# Side-chain replacements in a nanobody against an N-acetyltransferase

The surface in question, on an N-acetyltransferase from Pseudomonadota, spanned helices, strands and connecting loops. It mixed aromatic side chains, which offer broad faces for packing, with acidic and basic ones that can form salt bridges.

Target sequence: MQIAQATSENARAVAEIHVAAWRAAYRSIVPDDYLASLSIERREAKWSECIAAGDPTLLAAKKAGVVQGWLSFGKCRDIGSHKSEAEVWAIYVSPTAWSTGVGHLLWLRAKELMLEKGFKSCSLWVFPQNERAIKFYRSIGFAHDGAAAKNFELGGVLLQEVRFVSQFCY

Starting nanobody: QVQLQESGGGLVQAGGSLRLSCAGSGRTSIIDSMAWFRQAPGKEREFVSSIRFPGGTTVYRDSVKGRFTIARDNAANAVYLQMNSLKPEDTAVYYCAARAFGTPLSYWGQGTQVTVSS

Here is the predicted structure of the unmutated complex.
């Protein structure tokens, strides 16, 4: 399993995993018609732009040249955040590679890069109903930090996310 | 990253109209939708309206349906909120928010004050 920054040749695979993981993970949380409306082609185009710009940082996990999962991160986007705070924007593993340790390898590499860039902590936002993801985030050192839940609209419904944070050791 | 700037707020009499504008700058190509939220003093921030950039689907809070219209200017990476038939209960700071594609995460503007007098 090789973890490296994604290249333009990886954009299609990143988009395919993005759509597949959303449909598999969020079926009972996100409206079905929103999930059905997701477009691999639109996701591929946007990921190609992100890869070319190098922002956010996008890591791909590859096994024999085949992308198994990816993680994107950057500076924390929350209002009032400090410059030393990073954020995982997204982490998705192909549903066929769930429970194989790909997500953990992606996180370890992302954390190493965050430390090199001078980040002291990392946050992420997760649906509270996503018990699998929360269990995973706790296992890699994230904890719910008591921040107010963030409300947002998706597919015609209001959803909530809660924030998890990992503080890095010095 | 992405920065958002609201404008068009102000003082207006009940029954009047305002048009809010939200312009994005920076890496706006990653934005998949934009929305308006509002917060009255002592209240929690509440959803007002949203628009998805693919397909142009719009959503409105029930209390503003038929009075408010959200629209996108693709050329400017901006959205507008046309607010008609304004009521004193519409008084709030209005915030623009944007979402990166395929993530639940949002960018926020600084807010613009809307005050509706009786």
């Amino acid at each position: 399993m090789q973890i490296a920054q994604a290249t333009s040749e990886n954009a299609r695979a990143v988009a395919e995993i993005h759509v597949a993981a959303w449909r598999a993970a969020y079926r009972s949380i996100v409206p079905d018609d929103y999930l059905a409306s997701l477009s691999i082609e639109r996701r591929e185009a946007k990921w190609s732009e992100c890869i070319a710009a190098g922002d956010p940082t996008l890591l791909a996990a590859k096994k024999a040249g085949v992308v198994q999962g990816w993680l994107s991160f950057g500076k924390c986007r929350d209002i009032g955040s400090h410059k030393s705070e990073a954020e995982v924007w997204a982490i998705y593993v192909s549903p066929t590679a769930w429970s194989t340790g790909v997500g953990h390898l992606l996180w370890l590499r992302a954390k190493e890069l965050m430390l090199e860039k001078g980040f002291k902590s990392c946050s992420l936002w997760v649906f509270p109903q996503n018990e699998r993801a929360i269990k995973f985030y706790r296992s890699i050192g994230f904890a719910h930090d008591g921040a107010a839940a963030k409300n947002f609209e998706l597919g015609g419904v209001l959803l909530q996310e809660v924030r998890f944070v990992s503080q890095f050791c010095y | 990253q992405v920065q958002l700037q609201e404008s068009g707020g102000g003082l207006v009499q009940a029954g009047g109209s305002l048009r809010l504008s939200c312009a994005g700058s920076g890496r706006t190509s990653i934005i998949d939708s934009m929305a308006w939220f509002r917060q009255a003093p002592g209240k929690e921030r509440e959803f007002v309206s949203s628009i998805r950039f693919p397909g142009g689907t719009t959503v409105y809070r029930d209390s503003v349906k038929g009075r408010f219209t959200i629209a996108r200017d693709n050329a400017a990476n901006a959205v507008y909120l046309q607010m008609n038939s304004l009521k004193p209960e519409d008084t709030a700071v209005y915030y623009c928010a944007a979402r990166a594609f395929g993530t639940p995460l949002s960018y926020w503007g600084q807010g613009t004050q809307v005050t509706v007098s009786s």

All structures and outcomes here were predicted by computation, and none was checked by experiment. Residues are numbered sequentially along each chain, not by an antibody scheme. Each trial made replacements in the nanobody and compared the result with the reference, the best design up to that point. The first reference was the starting nanobody, which had no reliably predicted position on the target.

## Trial 1: Ile31Gln and Phe101Tyr

Ile31Gln in CDR1 together with Phe101Tyr in CDR3 was computed to be unfavorable. Both replacements added polar groups to hydrophobic positions, but neither the variant nor the reference docked convincingly, so contacts could not explain the result.

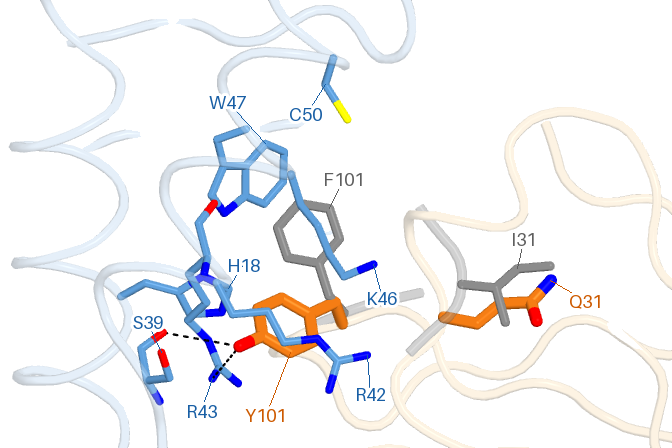
Ile31Gln and Phe101Tyr are shown with target His18, Arg42, Arg43, Lys46 and Trp47, with old side chains in gray, new ones in orange and target residues in blue. Each close-up shows one of several predicted models, with close polar atoms joined by dashes; some don't hold up in repeat predictions, and the text doesn't count them.

## Trial 2: Arg99Lys

The calculation disfavored Arg99Lys in CDR3. Lysine kept the positive charge while giving up arginine's flat guanidinium group. The binding mode remained uncertain, leaving no interaction to blame.

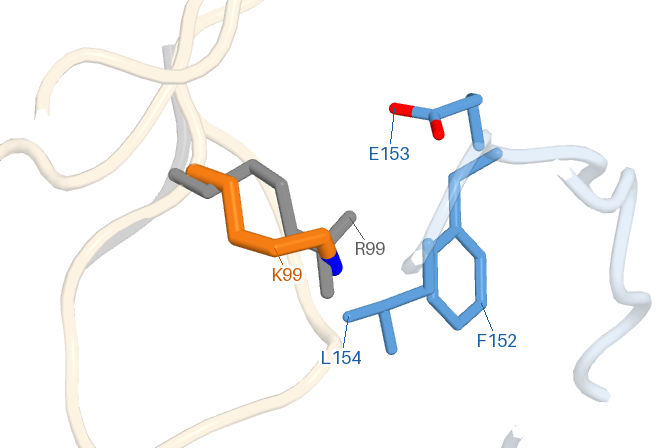
Arg99Lys is shown with target Phe152, Glu153 and Leu154.

## Trial 3: Arg27Asn and Tyr107Ile

The variant with Arg27Asn in CDR1 and Tyr107Ile in CDR3 was expected to be a weaker binder. It gave up a charge and an aromatic ring at once, and without a dependable complex neither loss could be singled out.

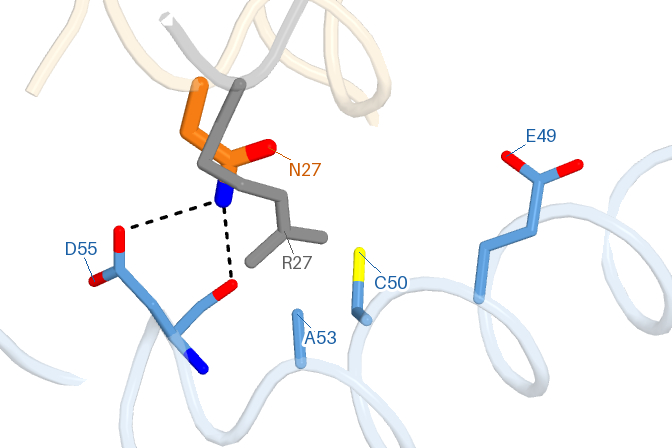
Arg27Asn is shown with target Glu49, Cys50, Ala53 and Asp55.

## Trial 4: Pro54Ser and Arg99Phe

Combining Pro54Ser in CDR2 with Arg99Phe in CDR3 was computed to be unfavorable. Serine allows more backbone movement than proline, and phenylalanine exchanged a charge for a hydrophobic ring, but the nanobody still found no clear site.

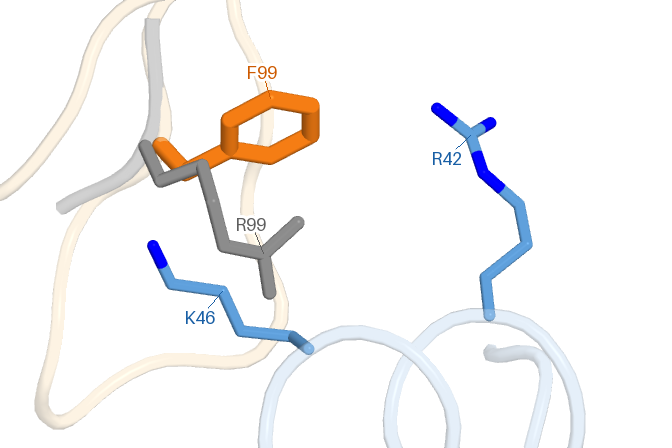
Arg99Phe is shown with target Arg42 and Lys46, with the old binder laid onto the new pose.

## Trial 5: Arg99Pro

Arg99Pro was disfavored by the calculation. Proline removes the charge and restricts the backbone, although the docking was too uncertain to show whether either mattered. Charge loss could not account for every result here, since lysine had also fared worse than arginine.

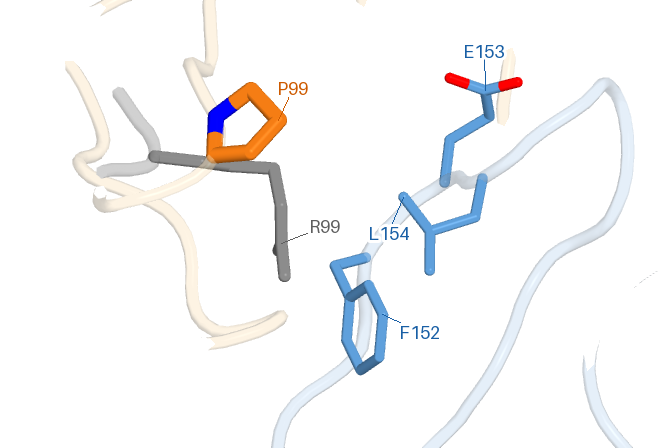
Arg99Pro is shown with target Phe152, Glu153 and Leu154.

## Trial 6: Ala100Arg

Ala100Arg in CDR3 gave a design expected to bind more weakly. The long, charged side chain brought no well-defined binding mode, and the cause stayed unresolved. The starting nanobody remained the reference.

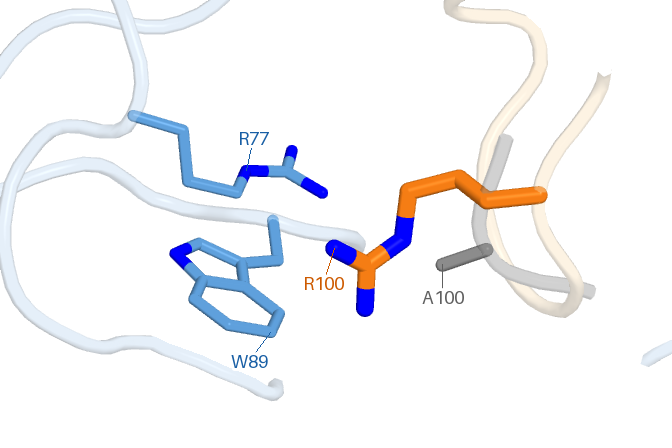
Ala100Arg is shown with target Arg77 and Trp89.

## Trial 7: Gly102Tyr

Gly102Tyr in CDR3 was computed to be favorable. The nanobody now adopted a credible pose, with the new ring resting against target Trp47, Pro56 and Trp89. Tryptophan and proline rings make good partners for an aromatic side chain, so tyrosine probably supplied an anchor that glycine could not. As the only replacement, it could take the credit, and this design became the reference.

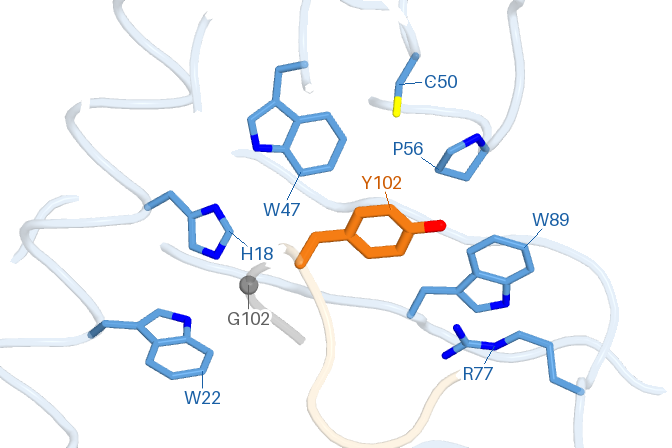
Gly102Tyr is shown with target Trp47, Pro56 and Trp89.

## Trial 8: Arg27Leu and Phe101Val

The calculation strongly disfavored Arg27Leu with Phe101Val. In the reference, the nanobody's Arg27 lay against target Cys50 and hydrogen-bonded to the backbone of Asp55. Its Phe101 nestled among target His18, Arg43, Lys46, Trp47 and Cys50, with a backbone hydrogen bond to Arg43.

The variant had no dependable pose. Leucine cannot make a side-chain hydrogen bond and valine fills less space than a ring, so either replacement could have been responsible.

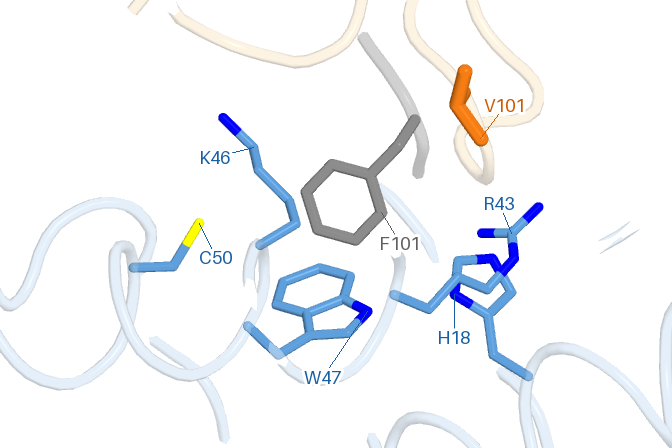
Phe101Val is shown with target His18, Arg43, Lys46, Trp47 and Cys50.

## Trial 9: Asp32Glu and Ser106Gly

With Asp32Glu in CDR1 and Ser106Gly in CDR3, the nanobody was expected to be a stronger binder. Its Asp32 had only grazed target Tyr34, Arg42, Arg43 and Lys46, whereas Glu32 formed salt bridges with Arg42 and Arg43. One extra methylene apparently brought the same charge within reach of these arginines.

Nanobody position 106 had marginal contact with target Arg77 both before and after. Glutamate thus offered the more visible explanation, though it was not tried alone. Both replacements entered the reference.

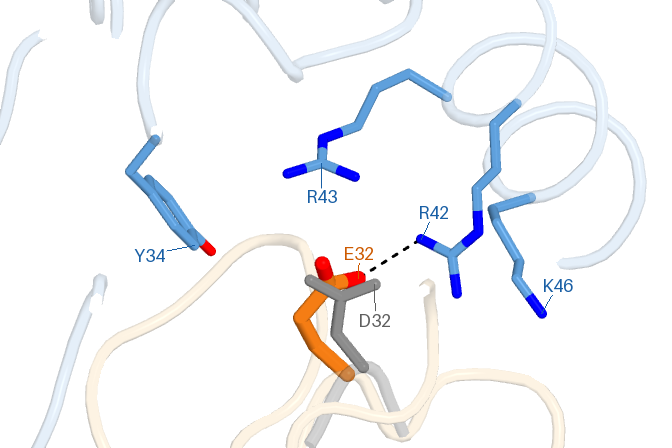
Asp32Glu is shown with target Tyr34, Arg42, Arg43 and Lys46.

## Trial 10: Ser29Ile and Tyr107Phe

Ser29Ile in CDR1 with Tyr107Phe was computed to be highly unfavorable. The nanobody's Ser29 had hydrogen-bonded to target Glu49 and, through its backbone, to Lys46, while Tyr107 leaned on target Arg77. Both replacements removed a hydroxyl, and the pose became uncertain. A branched hydrocarbon plausibly suited the polar site at position 29 poorly, but the paired change left this unproven.

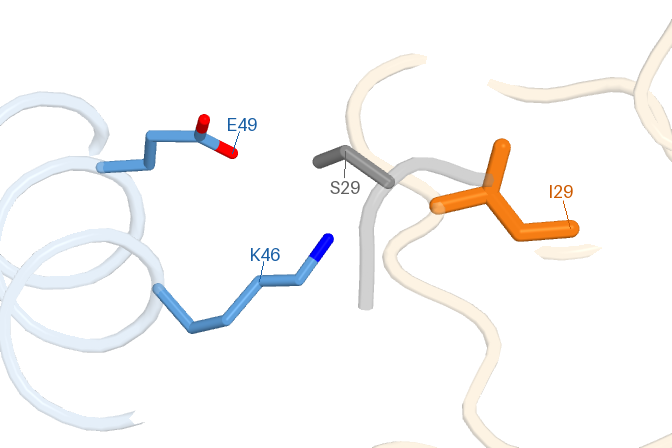
Ser29Ile is shown with target Lys46 and Glu49, with the variant laid onto the earlier design's pose.

## Trial 11: Tyr102Leu and Tyr107Phe

Tyr102Leu with Tyr107Phe was expected to make a much weaker binder. Leu102 still touched target Trp47 but no longer reached Pro56 or Trp89, suggesting that hydrophobicity without a broad ring was insufficient. Phe107 lacked the steady contact that tyrosine had made with target Arg77, and the nanobody's Val59 lost its packing against target Gly156. Tyr107Phe had now appeared in two disfavored pairs, but never alone.

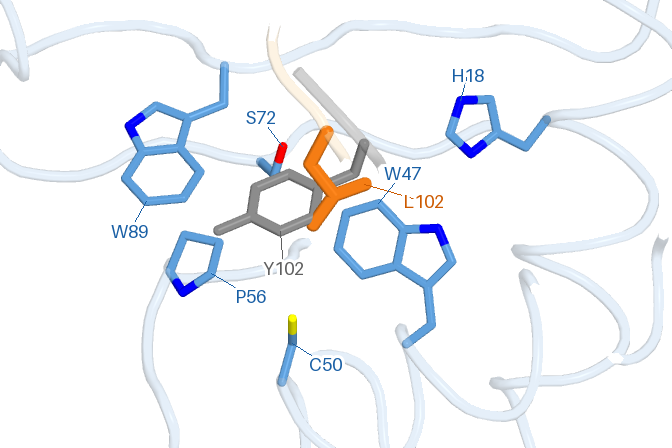
Tyr102Leu is shown with target Trp47, Pro56 and Trp89.

## Trial 12: Glu32Leu and Val59Pro

The pairing of Glu32Leu with Val59Pro in CDR2 was heavily disfavored by the calculation. Leucine could not maintain the salt bridges to target Arg42 and Arg43. Val59 had sat against target Glu153 and Gly156, and proline may have distorted the nanobody's backbone there. No reliable complex remained to distinguish these possibilities.

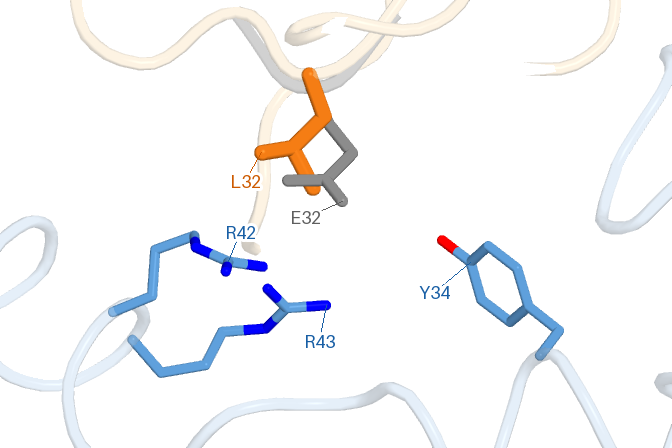
Glu32Leu is shown with target Tyr34, Arg42 and Arg43.

## Trial 13: Arg52Thr and Phe101Tyr

Arg52Thr in CDR2 with Phe101Tyr was computed to be very unfavorable. The nanobody's Arg52 had packed against target Tyr34 and hydrogen-bonded to Ser37, a reach that threonine would struggle to match. At position 101, tyrosine added a hydroxyl to a ring already surrounded by target His18, Arg43, Lys46, Trp47 and Cys50. Lost reach or crowding might explain why the variant no longer docked convincingly.

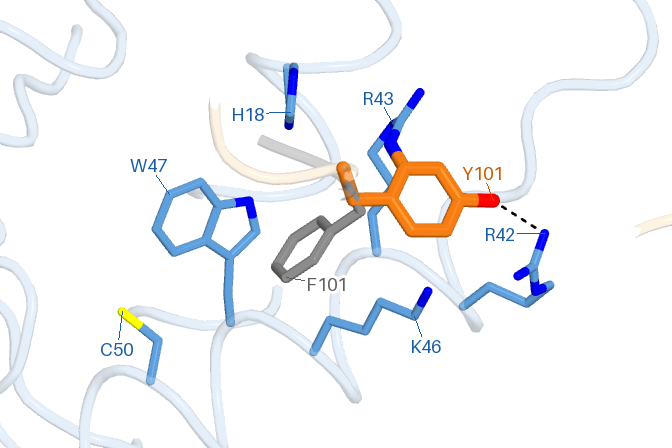
Phe101Tyr is shown with target His18, Arg43, Lys46, Trp47 and Cys50.

## Trial 14: Arg27Leu and Val59Lys

A much weaker binder was expected from Arg27Leu with Val59Lys. In this reference, the nanobody's Arg27 formed a salt bridge with target Asp55, besides bonding to its backbone and touching Cys50. Leucine could make neither polar interaction. Lysine at position 59 might have seemed a good partner for target Glu153, yet the variant lacked a trustworthy pose, and the two effects could not be separated.

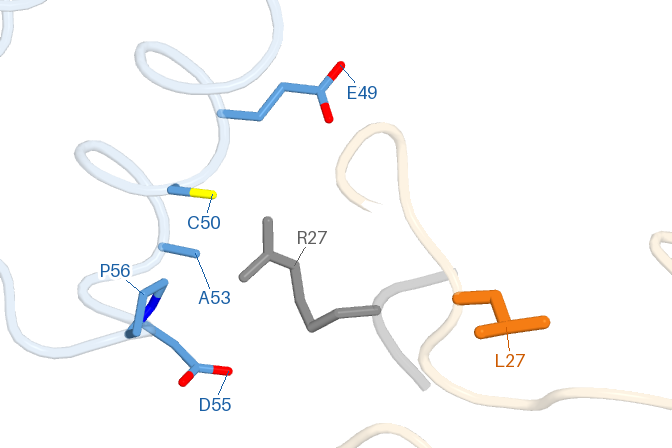
Arg27Leu is shown with target Glu49, Cys50 and Asp55, with the variant laid onto the earlier design's pose.

## Trial 15: Pro104Leu and Leu105Gly

The calculation strongly favored Pro104Leu with Leu105Gly, both in CDR3. Pro104 had packed only against target Glu161. Leu104 kept that contact, extended to target Trp125, Val126 and Phe127, and made a backbone hydrogen bond to Arg77. At position 105, leucine's packing against target Phe152 and backbone bond to Lys150 gave way to a glycine backbone bond to Glu161. Removing proline and introducing glycine probably let the loop settle with a leucine against the hydrophobic patch.

Elsewhere, nanobody Gln1 gained a backbone hydrogen bond to target Asp55, and nanobody Arg45 met target Ile79. The nanobody's Arg52 exchanged its bond to target Ser37 for a salt bridge with Glu153. Its Ser50 lost a hydrogen bond to that glutamate, and its Arg27 lost the salt bridge with target Asp55. The gain belonged to the pair, and both replacements were carried forward.

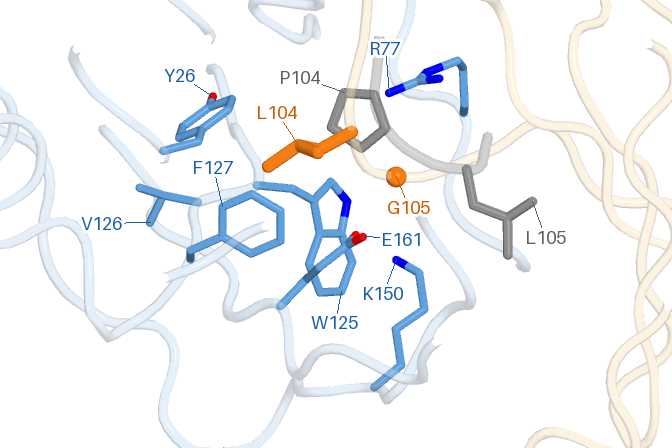
Pro104Leu and Leu105Gly are shown with target Arg77, Trp125, Val126, Phe127, Lys150 and Glu161.

## Trial 16: Arg27Asp and Ile30Val

Arg27Asp with Ile30Val, both in CDR1, was computed to be markedly unfavorable. The nanobody's Arg27 had formed a salt bridge with target Glu49 while packing against Asp55 and bonding to its backbone. Asp27 merely brushed Asp55, and position 30 scarcely touched target Cys50 with either side chain.

Nanobody Leu104 gained contact with target Trp22, but nanobody Arg52 lost its salt bridge with target Glu153. Placing a short acid beside an acidic patch was the likelier cause, though it was not isolated.

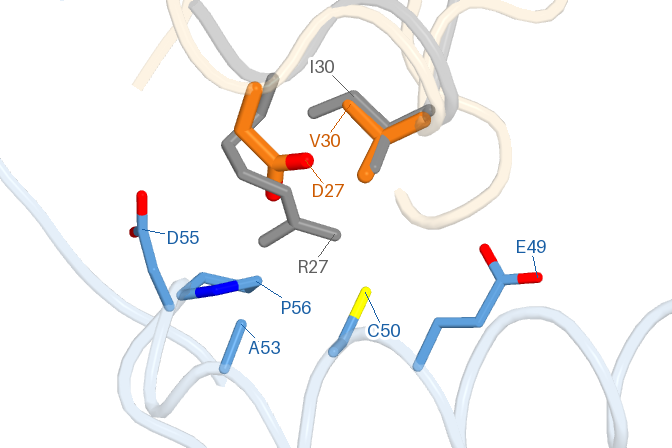
Arg27Asp and Ile30Val are shown with target Glu49, Cys50 and Asp55.

## The final design and what the target wanted

The best design came from trial 15 and carried Asp32Glu, Gly102Tyr, Pro104Leu, Leu105Gly and Ser106Gly. It had a confidently modelled interface and was expected to be a much stronger binder than the starting nanobody.

Final nanobody: QVQLQESGGGLVQAGGSLRLSCAGSGRTSIIESMAWFRQAPGKEREFVSSIRFPGGTTVYRDSVKGRFTIARDNAANAVYLQMNSLKPEDTAVYYCAARAFYTLGGYWGQGTQVTVSS

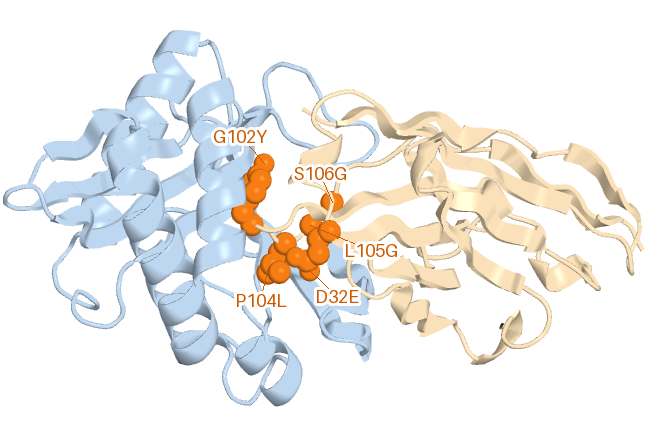
The final complex is shown with the target in pale blue, the binder in pale orange and the side chains that differ from the start as orange spheres.

The predictions favored an interface centered on CDR3. Nanobody Phe101 packed against the target's helices, Tyr102 lay against target Trp47, Pro56 and Trp89, and Leu104, followed by a flexible glycine, reached target Trp125 through Phe127. The nanobody's framework added packing, with Phe37 on target Phe152 and Tyr95 and Trp108 on target Ile79, although these positions were never varied.

Around that core, the calculation favored long side chains with complementary charges. Nanobody Arg27, Arg52 and Arg99 paired with target Glu49, Glu153 and Glu161, respectively, while nanobody Glu32 paired with target Arg43 and hydrogen-bonded to Tyr34. A small hydrogen-bonding residue at nanobody position 29, valine at 59 and tyrosine at 107 also belonged to the preferred pattern.

The predictions argued against shrinking the nanobody's aromatic anchors, adding a hydroxyl at 101, or removing or reversing its paired charges. Most of that evidence came from double replacements, so the clearest single preference was for tyrosine over glycine at nanobody position 102, beside the target's tryptophans.